Client: Which surface of the target does this binder cover?

Consultant: The target is a bacterial Smr domain-containing protein, and the binder, a nanobody, lies across a stretch of loop and strand and the neighboring helix. The structures and changes in binding all come from computer prediction, with no laboratory measurement behind them.

Client: Here is the target sequence: MADVSDGRDEPVILPIEDSLDLHAFAPRDIPSVVDEYLRAARQRGLGEVRLIHGRGTGAQRAVVQSLLAAHPLVARFFDAPPERGGWGATVVVLKA

And the starting nanobody: EVQLVESGGGLVQAGGSLRLSCVASGISDERQQMAWYRQPPGNERDWVATIYLELESYADSVKGRFTVSRDNAKNTLYLQMNSLEPEDTATYYCWDHRDDIWGQGTLVTVSS

Folding the sequences together gives this model.
């Protein structure tokens, strides 16, 4: 009930958005950004997030989904349904 | 509603510097992902730089010369552009991920 501020090991935590647009990052930064985002989302208790990478040739989709396949926090992932971006975005389900 | 307004563009000689500003209005919360894009004359809009929380990412063509920053108290995103080249000539746009909103743009012309 009451705030516990003294001796706490948990700072004030800002809300995290449940999607991230990867178009706006250099390709070399994608692995670290995806890793940091998934860890922050898991820490905030999100069960599902969406990574937006675009359609194009499918190259960025392939890179992103390869990262997700190897990521320890990812339970599964799939192309977003049409109303949420289709194969231009990937839905990520995080492990419990 | 939510509106982004860029300013700070102009005519500058190669090697010069400019600082662009993007003021966000009509919002009540901090924005997490915001970015700068640019559209050179007759070309597609290209990504320039992104700020996400504390992380920054830059296109190869501007890394080391441009710096993105923001002042959350003023809801303002900045782009400091140093060592400008004629190839940097473009209309520069501010973008907000959450609402998928763009500013009207500010023109930067770099002459040799």
């Amino acid at each position: 009930m009451a705030d516990v501020s003294d001796g706490r090991d948990e700072p004030v935590i800002l809300p995290i958005e449940d999607s991230l647009d990867l178009h706006a990052f250099a390709p070399r930064d994608i692995p670290s950004v995806v890793d940091e985002y998934l860890r922050a989302a898991r820490q905030r208790g999100l069960g599902e997030v969406r990574l937006i990478h675009g359609r194009g040739t499918g190259a960025q989709r392939a890179v992103v989904q390869s990262l997700l396949a190897a990521h320890p926090l990812v339970a599964r992932f799939f192309d977003a349904p049409p109303e949420r971006g289709g194969w231009g975005a990937t839905v990520v389900v995080l492990k419990a | 509603e939510v509106q982004l307004v860029e300013s700070g563009g102009g005519l500058v000689q190669a090697g010069g510097s400019l600082r662009l500003s993007c003021v966000a209005s009509g919002i009540s919360d901090e924005r997490q992902q915001m970015a700068w894009y640019r559209q050179p004359p007759g070309n597609e809009r290209d990504w320039v730089a992104t700020i996400y929380l504390e992380l920054e990412s830059y296109a190869d063509s501007v890394k080391g010369r441009f710096t993105v920053s923001r002042d959350n108290a003023k809801n303002t995103l900045y782009l400091q552009m140093n060592s400008l080249e004629p190839e940097d000539t473009a209309t520069y746009y501010c973008w907000d991920h959450r609402d998928d909103i763009w500013g009207q743009g500010t023109l930067v012309t770099v002459s040799s």

Consultant: Residues are numbered sequentially along each chain, without an antibody numbering scheme. Every edit is to the binder, and each design is compared with the reference, meaning the best so far.

Client: What happens with T50→E, in CDR2?

Consultant: That design is expected to be a much weaker binder. T50 hydrogen-bonds to the backbone of the target's A24 and rests against A24 and F25. With glutamate, no reliable binding arrangement emerges. A longer, charged side chain probably cannot fit this close, largely nonpolar spot.

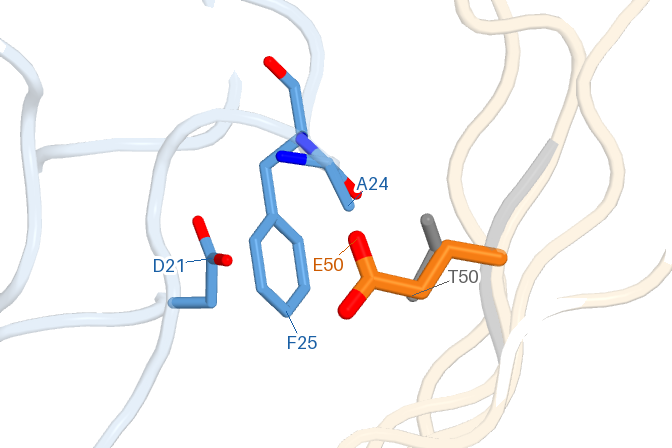
T50→E overlaid on the earlier pose near target D21, A24 and F25, with the old side chain gray, the new one orange and target residues blue. Only one of the repeated predictions is pictured each time, with dashes for its possible hydrogen bonds; the description keeps to bonds found in a majority of the models.

Client: And A35→L, in CDR1?

Consultant: Predicted binding is far weaker. The alanine only grazes the target's A24, and the leucine version has no dependable placement on the target. I infer that there is little spare room here.

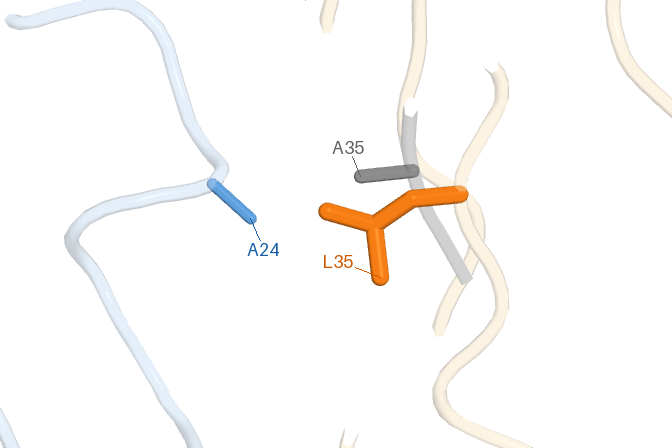
A35→L beside target A24.

Client: What about Q33→W, in the same loop?

Consultant: Again, expect a much weaker binder. The binder's Q33 lies against the target's D21 and hydrogen-bonds to its backbone. Tryptophan leaves the docking uncertain, plausibly because its rigid rings cannot reproduce that bond in the space available.

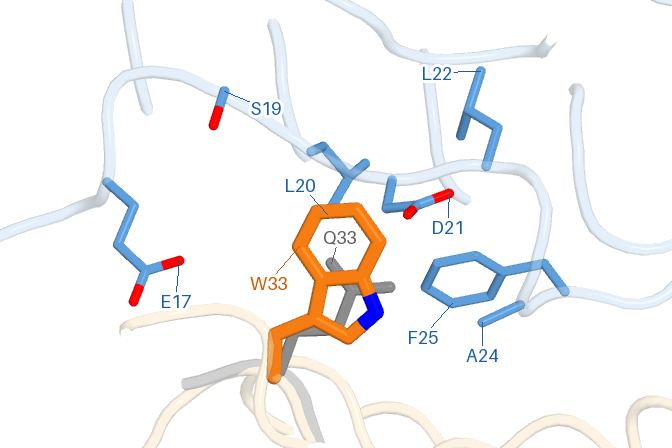
Q33→W overlaid on the earlier pose around target L20, D21 and F25.

Client: How does Q33→N do?

Consultant: Predicted binding is about the same, so glutamine stays. The shorter amide loses D21 and merely brushes the target's E17 and L20. Meanwhile, the binder's H97 gives up its bond to target S19 for bonds to E17 and the D21 backbone, which may compensate.

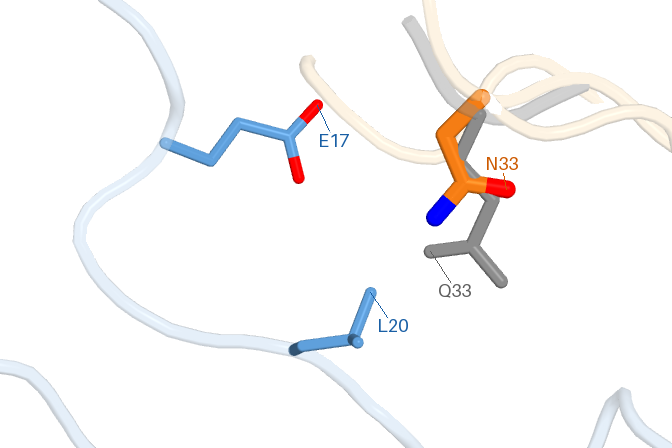
Q33→N near target E17 and L20, with the old binder overlaid on the new pose.

Client: What does E54→S do in CDR2?

Consultant: It is expected to give a stronger binder, and becomes the reference. The glutamate has no consistent contact, while serine lightly touches the target's E36. So slight a contact explains little, but removing a negative charge near E36 may relieve repulsion.

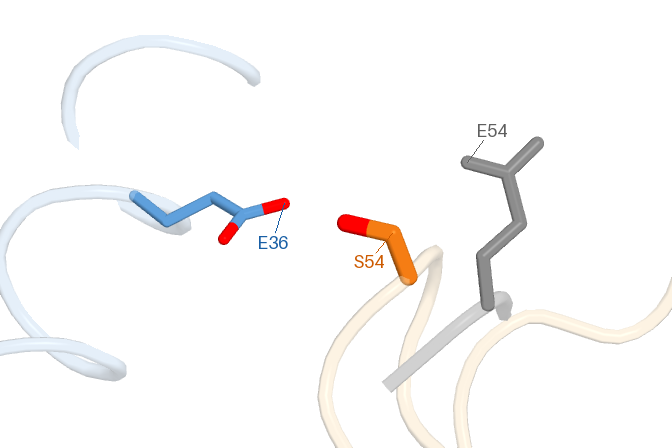
E54→S beside target E36.

Client: And R31→T, in CDR1?

Consultant: This too is expected to bind more strongly, and it carries forward. Arginine has no lasting partner, whereas threonine settles against the target's I16, a reasonable match for its methyl group. The binder's S54 also gains hydrogen bonds to target E36, so the benefit may extend beyond the edited position.

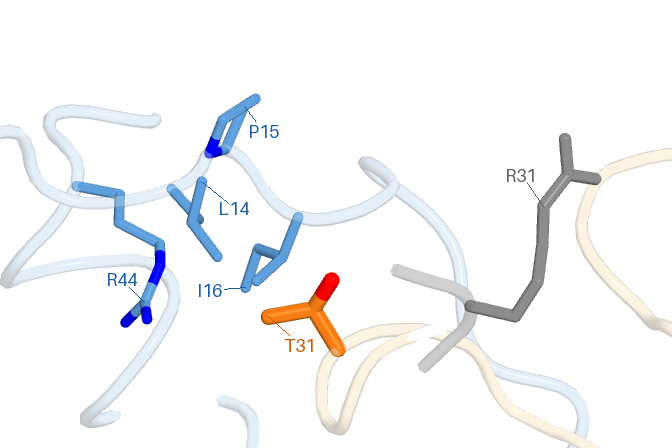
R31→T near target L14, P15, I16 and R44, with the old binder overlaid on the new pose.

Client: What about its neighbor, Q32→S?

Consultant: No real change in binding is expected, and the reference stands. By this stage the binder's Q32 has no steady contact to lose, and serine only skims the target's L14. A salt bridge appears between binder E30 and target R44, without evident benefit.

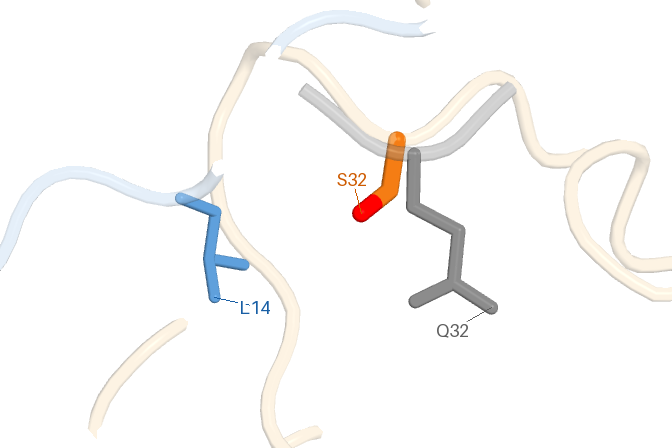
Q32→S beside target L14.

Client: How does Y52→T fare in CDR2?

Consultant: A much weaker binder is predicted. The tyrosine spans the target's L20, F25 and Y37, while threonine reaches only F25. Losing the ring probably leaves this hydrophobic patch poorly covered.

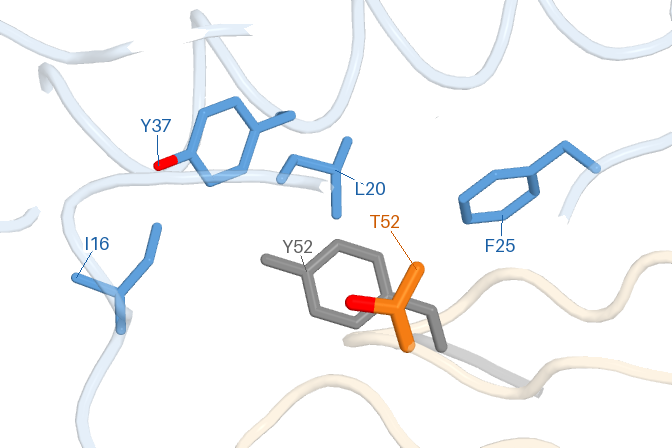
Y52→T among target I16, L20, F25 and Y37.

Client: And L55→V, further along that loop?

Consultant: That one is expected to be a stronger binder and takes over as the reference. Leucine lies against the target's V33 and E36; valine keeps V33 and trades E36 for F25. The compact side chain seems to sit better here, with nonpolar neighbors and clear of the acid.

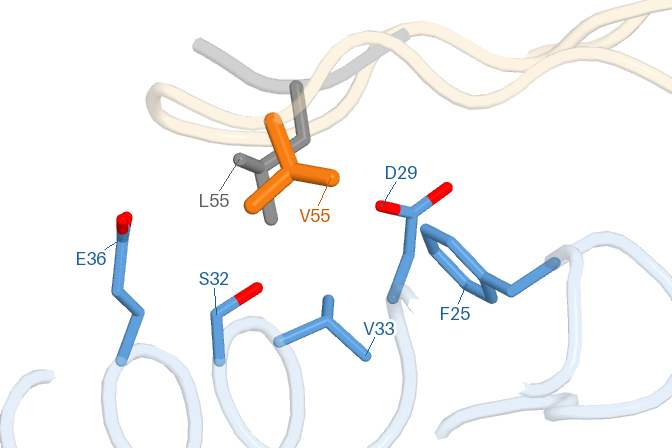
L55→V near target F25, V33 and E36.

Client: What does Q33→N do on this reference?

Consultant: Here it is expected to be a weaker binder. Glutamine contacts the target's D21 and F25 and bonds to the D21 backbone, while asparagine only glances off E17, L20 and F25. The binder's H97 again loses its hold on target S19, this time without new bonds in exchange. That may be why a previously neutral edit now has a cost.

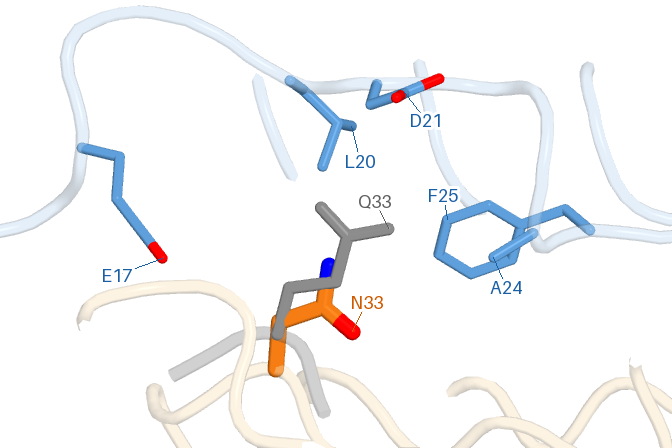
Q33→N near target E17, L20, D21 and F25.

Client: What about S28→G, in CDR1?

Consultant: Expected binding is stronger, so this becomes the reference. Serine and glycine both make only marginal contact with the target's L14, which doesn't explain the gain. Glycine's flexibility may let the loop resettle: the binder's D29 gains a salt bridge to target R44, and its Q33 now meets target L20. Binder V55 also shifts from target F25 to S32.

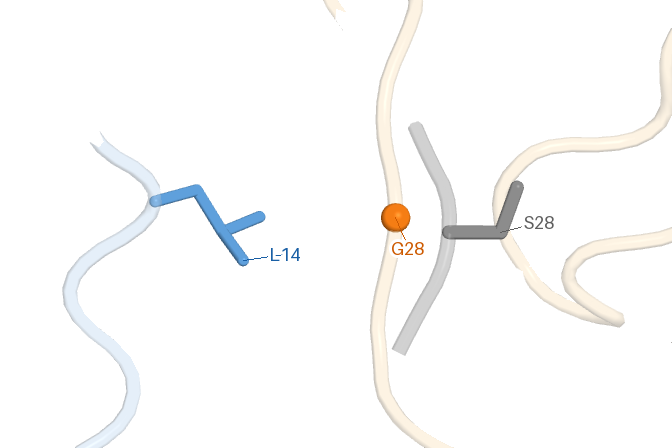
S28→G beside target L14.

Client: And Y52→I?

Consultant: It is expected to make a weaker binder. The tyrosine now covers the target's L20, F25, V33 and Y37, and isoleucine retains only F25. Taken with the threonine design, this suggests that hydrophobicity alone is insufficient and the ring's reach matters.

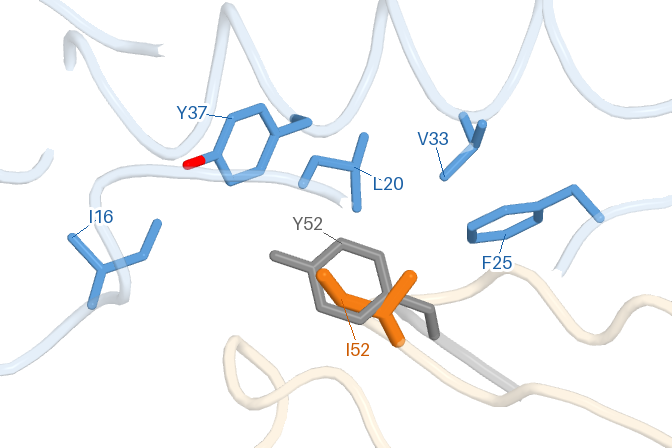
Y52→I among target L20, F25, V33 and Y37.

Client: How about Y58→T, also in CDR2?

Consultant: It should bind about as well, by prediction, and the reference keeps tyrosine. Both residues hydrogen-bond to the target's R28 through their own backbone, which probably makes the side chain less important.

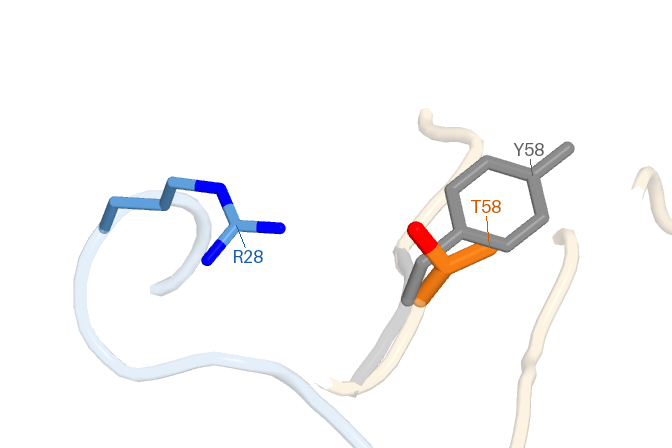
Y58→T beside target R28.

Client: What happens with V55→F?

Consultant: The expectation is a far weaker binder. Phenylalanine keeps valine's contacts with the target's S32 and V33 and extends to E36, as leucine does. Elsewhere, the binder's CDR1 loses contacts with target L14, L20 and R44. Extra bulk against the helix may push the nanobody out of position.

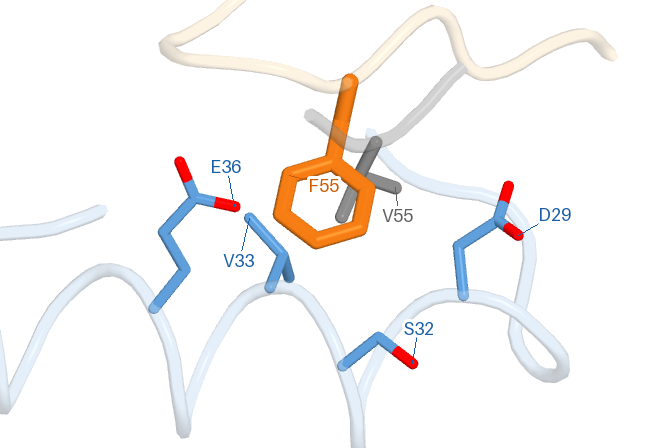
V55→F near target D29, S32, V33 and E36.

Client: And H97→L, in CDR3?

Consultant: Binding is predicted to be much weaker. Histidine rests on the target's E17 and hydrogen-bonds to both the side chain and backbone of S19. Leucine contacts target L20 instead, but its side chain cannot form hydrogen bonds, and that nonpolar contact appears to be a poor substitute.

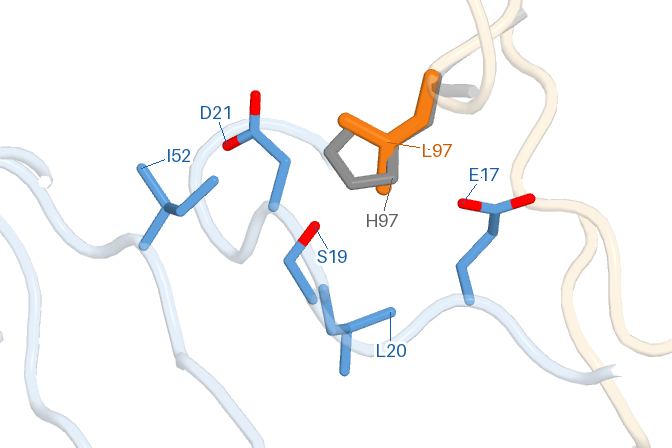
H97→L near target E17, S19, L20 and D21.

Client: What about Q33→H?

Consultant: This design is expected to be a much weaker binder. Glutamine's contacts with the target's L20 and D21, including the backbone bond, give way to contact with F25 alone. Other CDR1 contacts with target L14, I16 and R44 disappear too. Histidine is polar, but apparently lacks glutamine's flexible reach.

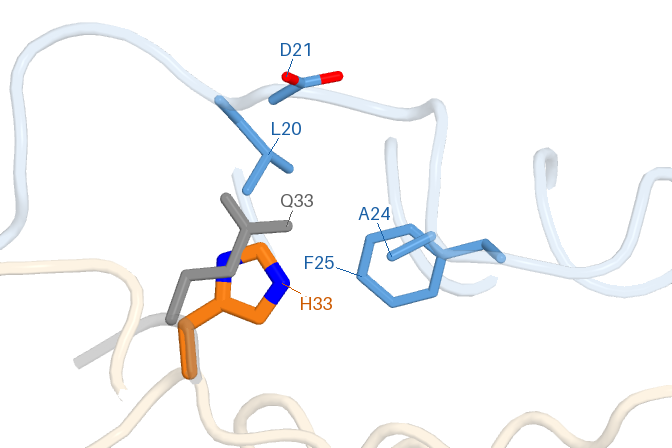
Q33→H near target L20, D21, A24 and F25.

Client: Which design comes out best overall?

Consultant: The one combining E54→S, R31→T, L55→V and S28→G. It is expected to be a much stronger binder than the starting design, and its interface is modelled with confidence.

Its sequence is: EVQLVESGGGLVQAGGSLRLSCVASGIGDETQQMAWYRQPPGNERDWVATIYLSVESYADSVKGRFTVSRDNAKNTLYLQMNSLEPEDTATYYCWDHRDDIWGQGTLVTVSS

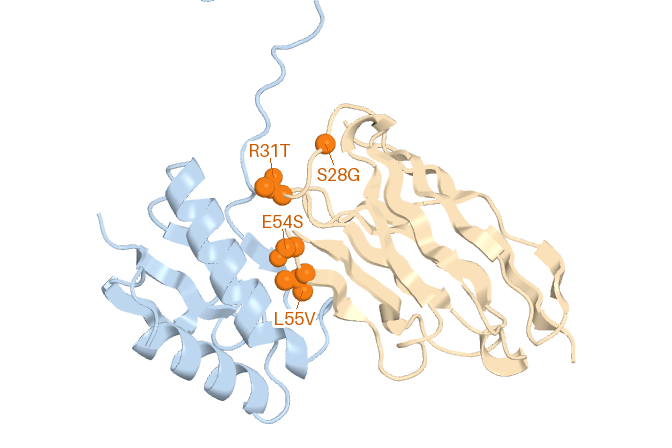
The final complex, with the target pale blue, the binder pale orange and side chains that differ from the start as orange spheres.

Client: So what does this target want from a binder?

Consultant: The predictions favor a large aromatic at binder position 52, covering the target's L20, F25, V33 and Y37. Beside it they favor polar side chains that reach the target's strand: Q33 for the D21 backbone and H97 for S19. Near target A24, they prefer the small T50 and A35.

Along the helix, they favor a compact valine at binder position 55 and a small, uncharged serine at 54, facing target E36. In CDR1, they favor T31 against target I16 and glycine at binder position 28. Binder positions 32 and 58 each tolerate the smaller residue tried.

Other modelled contacts include binder W47 against target A24, F25 and A26, binder S57 with target A26 and D29, and salt bridges from binder D60 to target R28 and binder R98 to target E17. No edit tests those binder residues, so their importance is uncertain.

On the binder, the predictions argue against bulk at 35 or 55, glutamate at 50 or 54, shrinking Y52, replacing Q33 with a ring or a shorter amide, and trading H97's hydrogen bonds for nonpolar contact.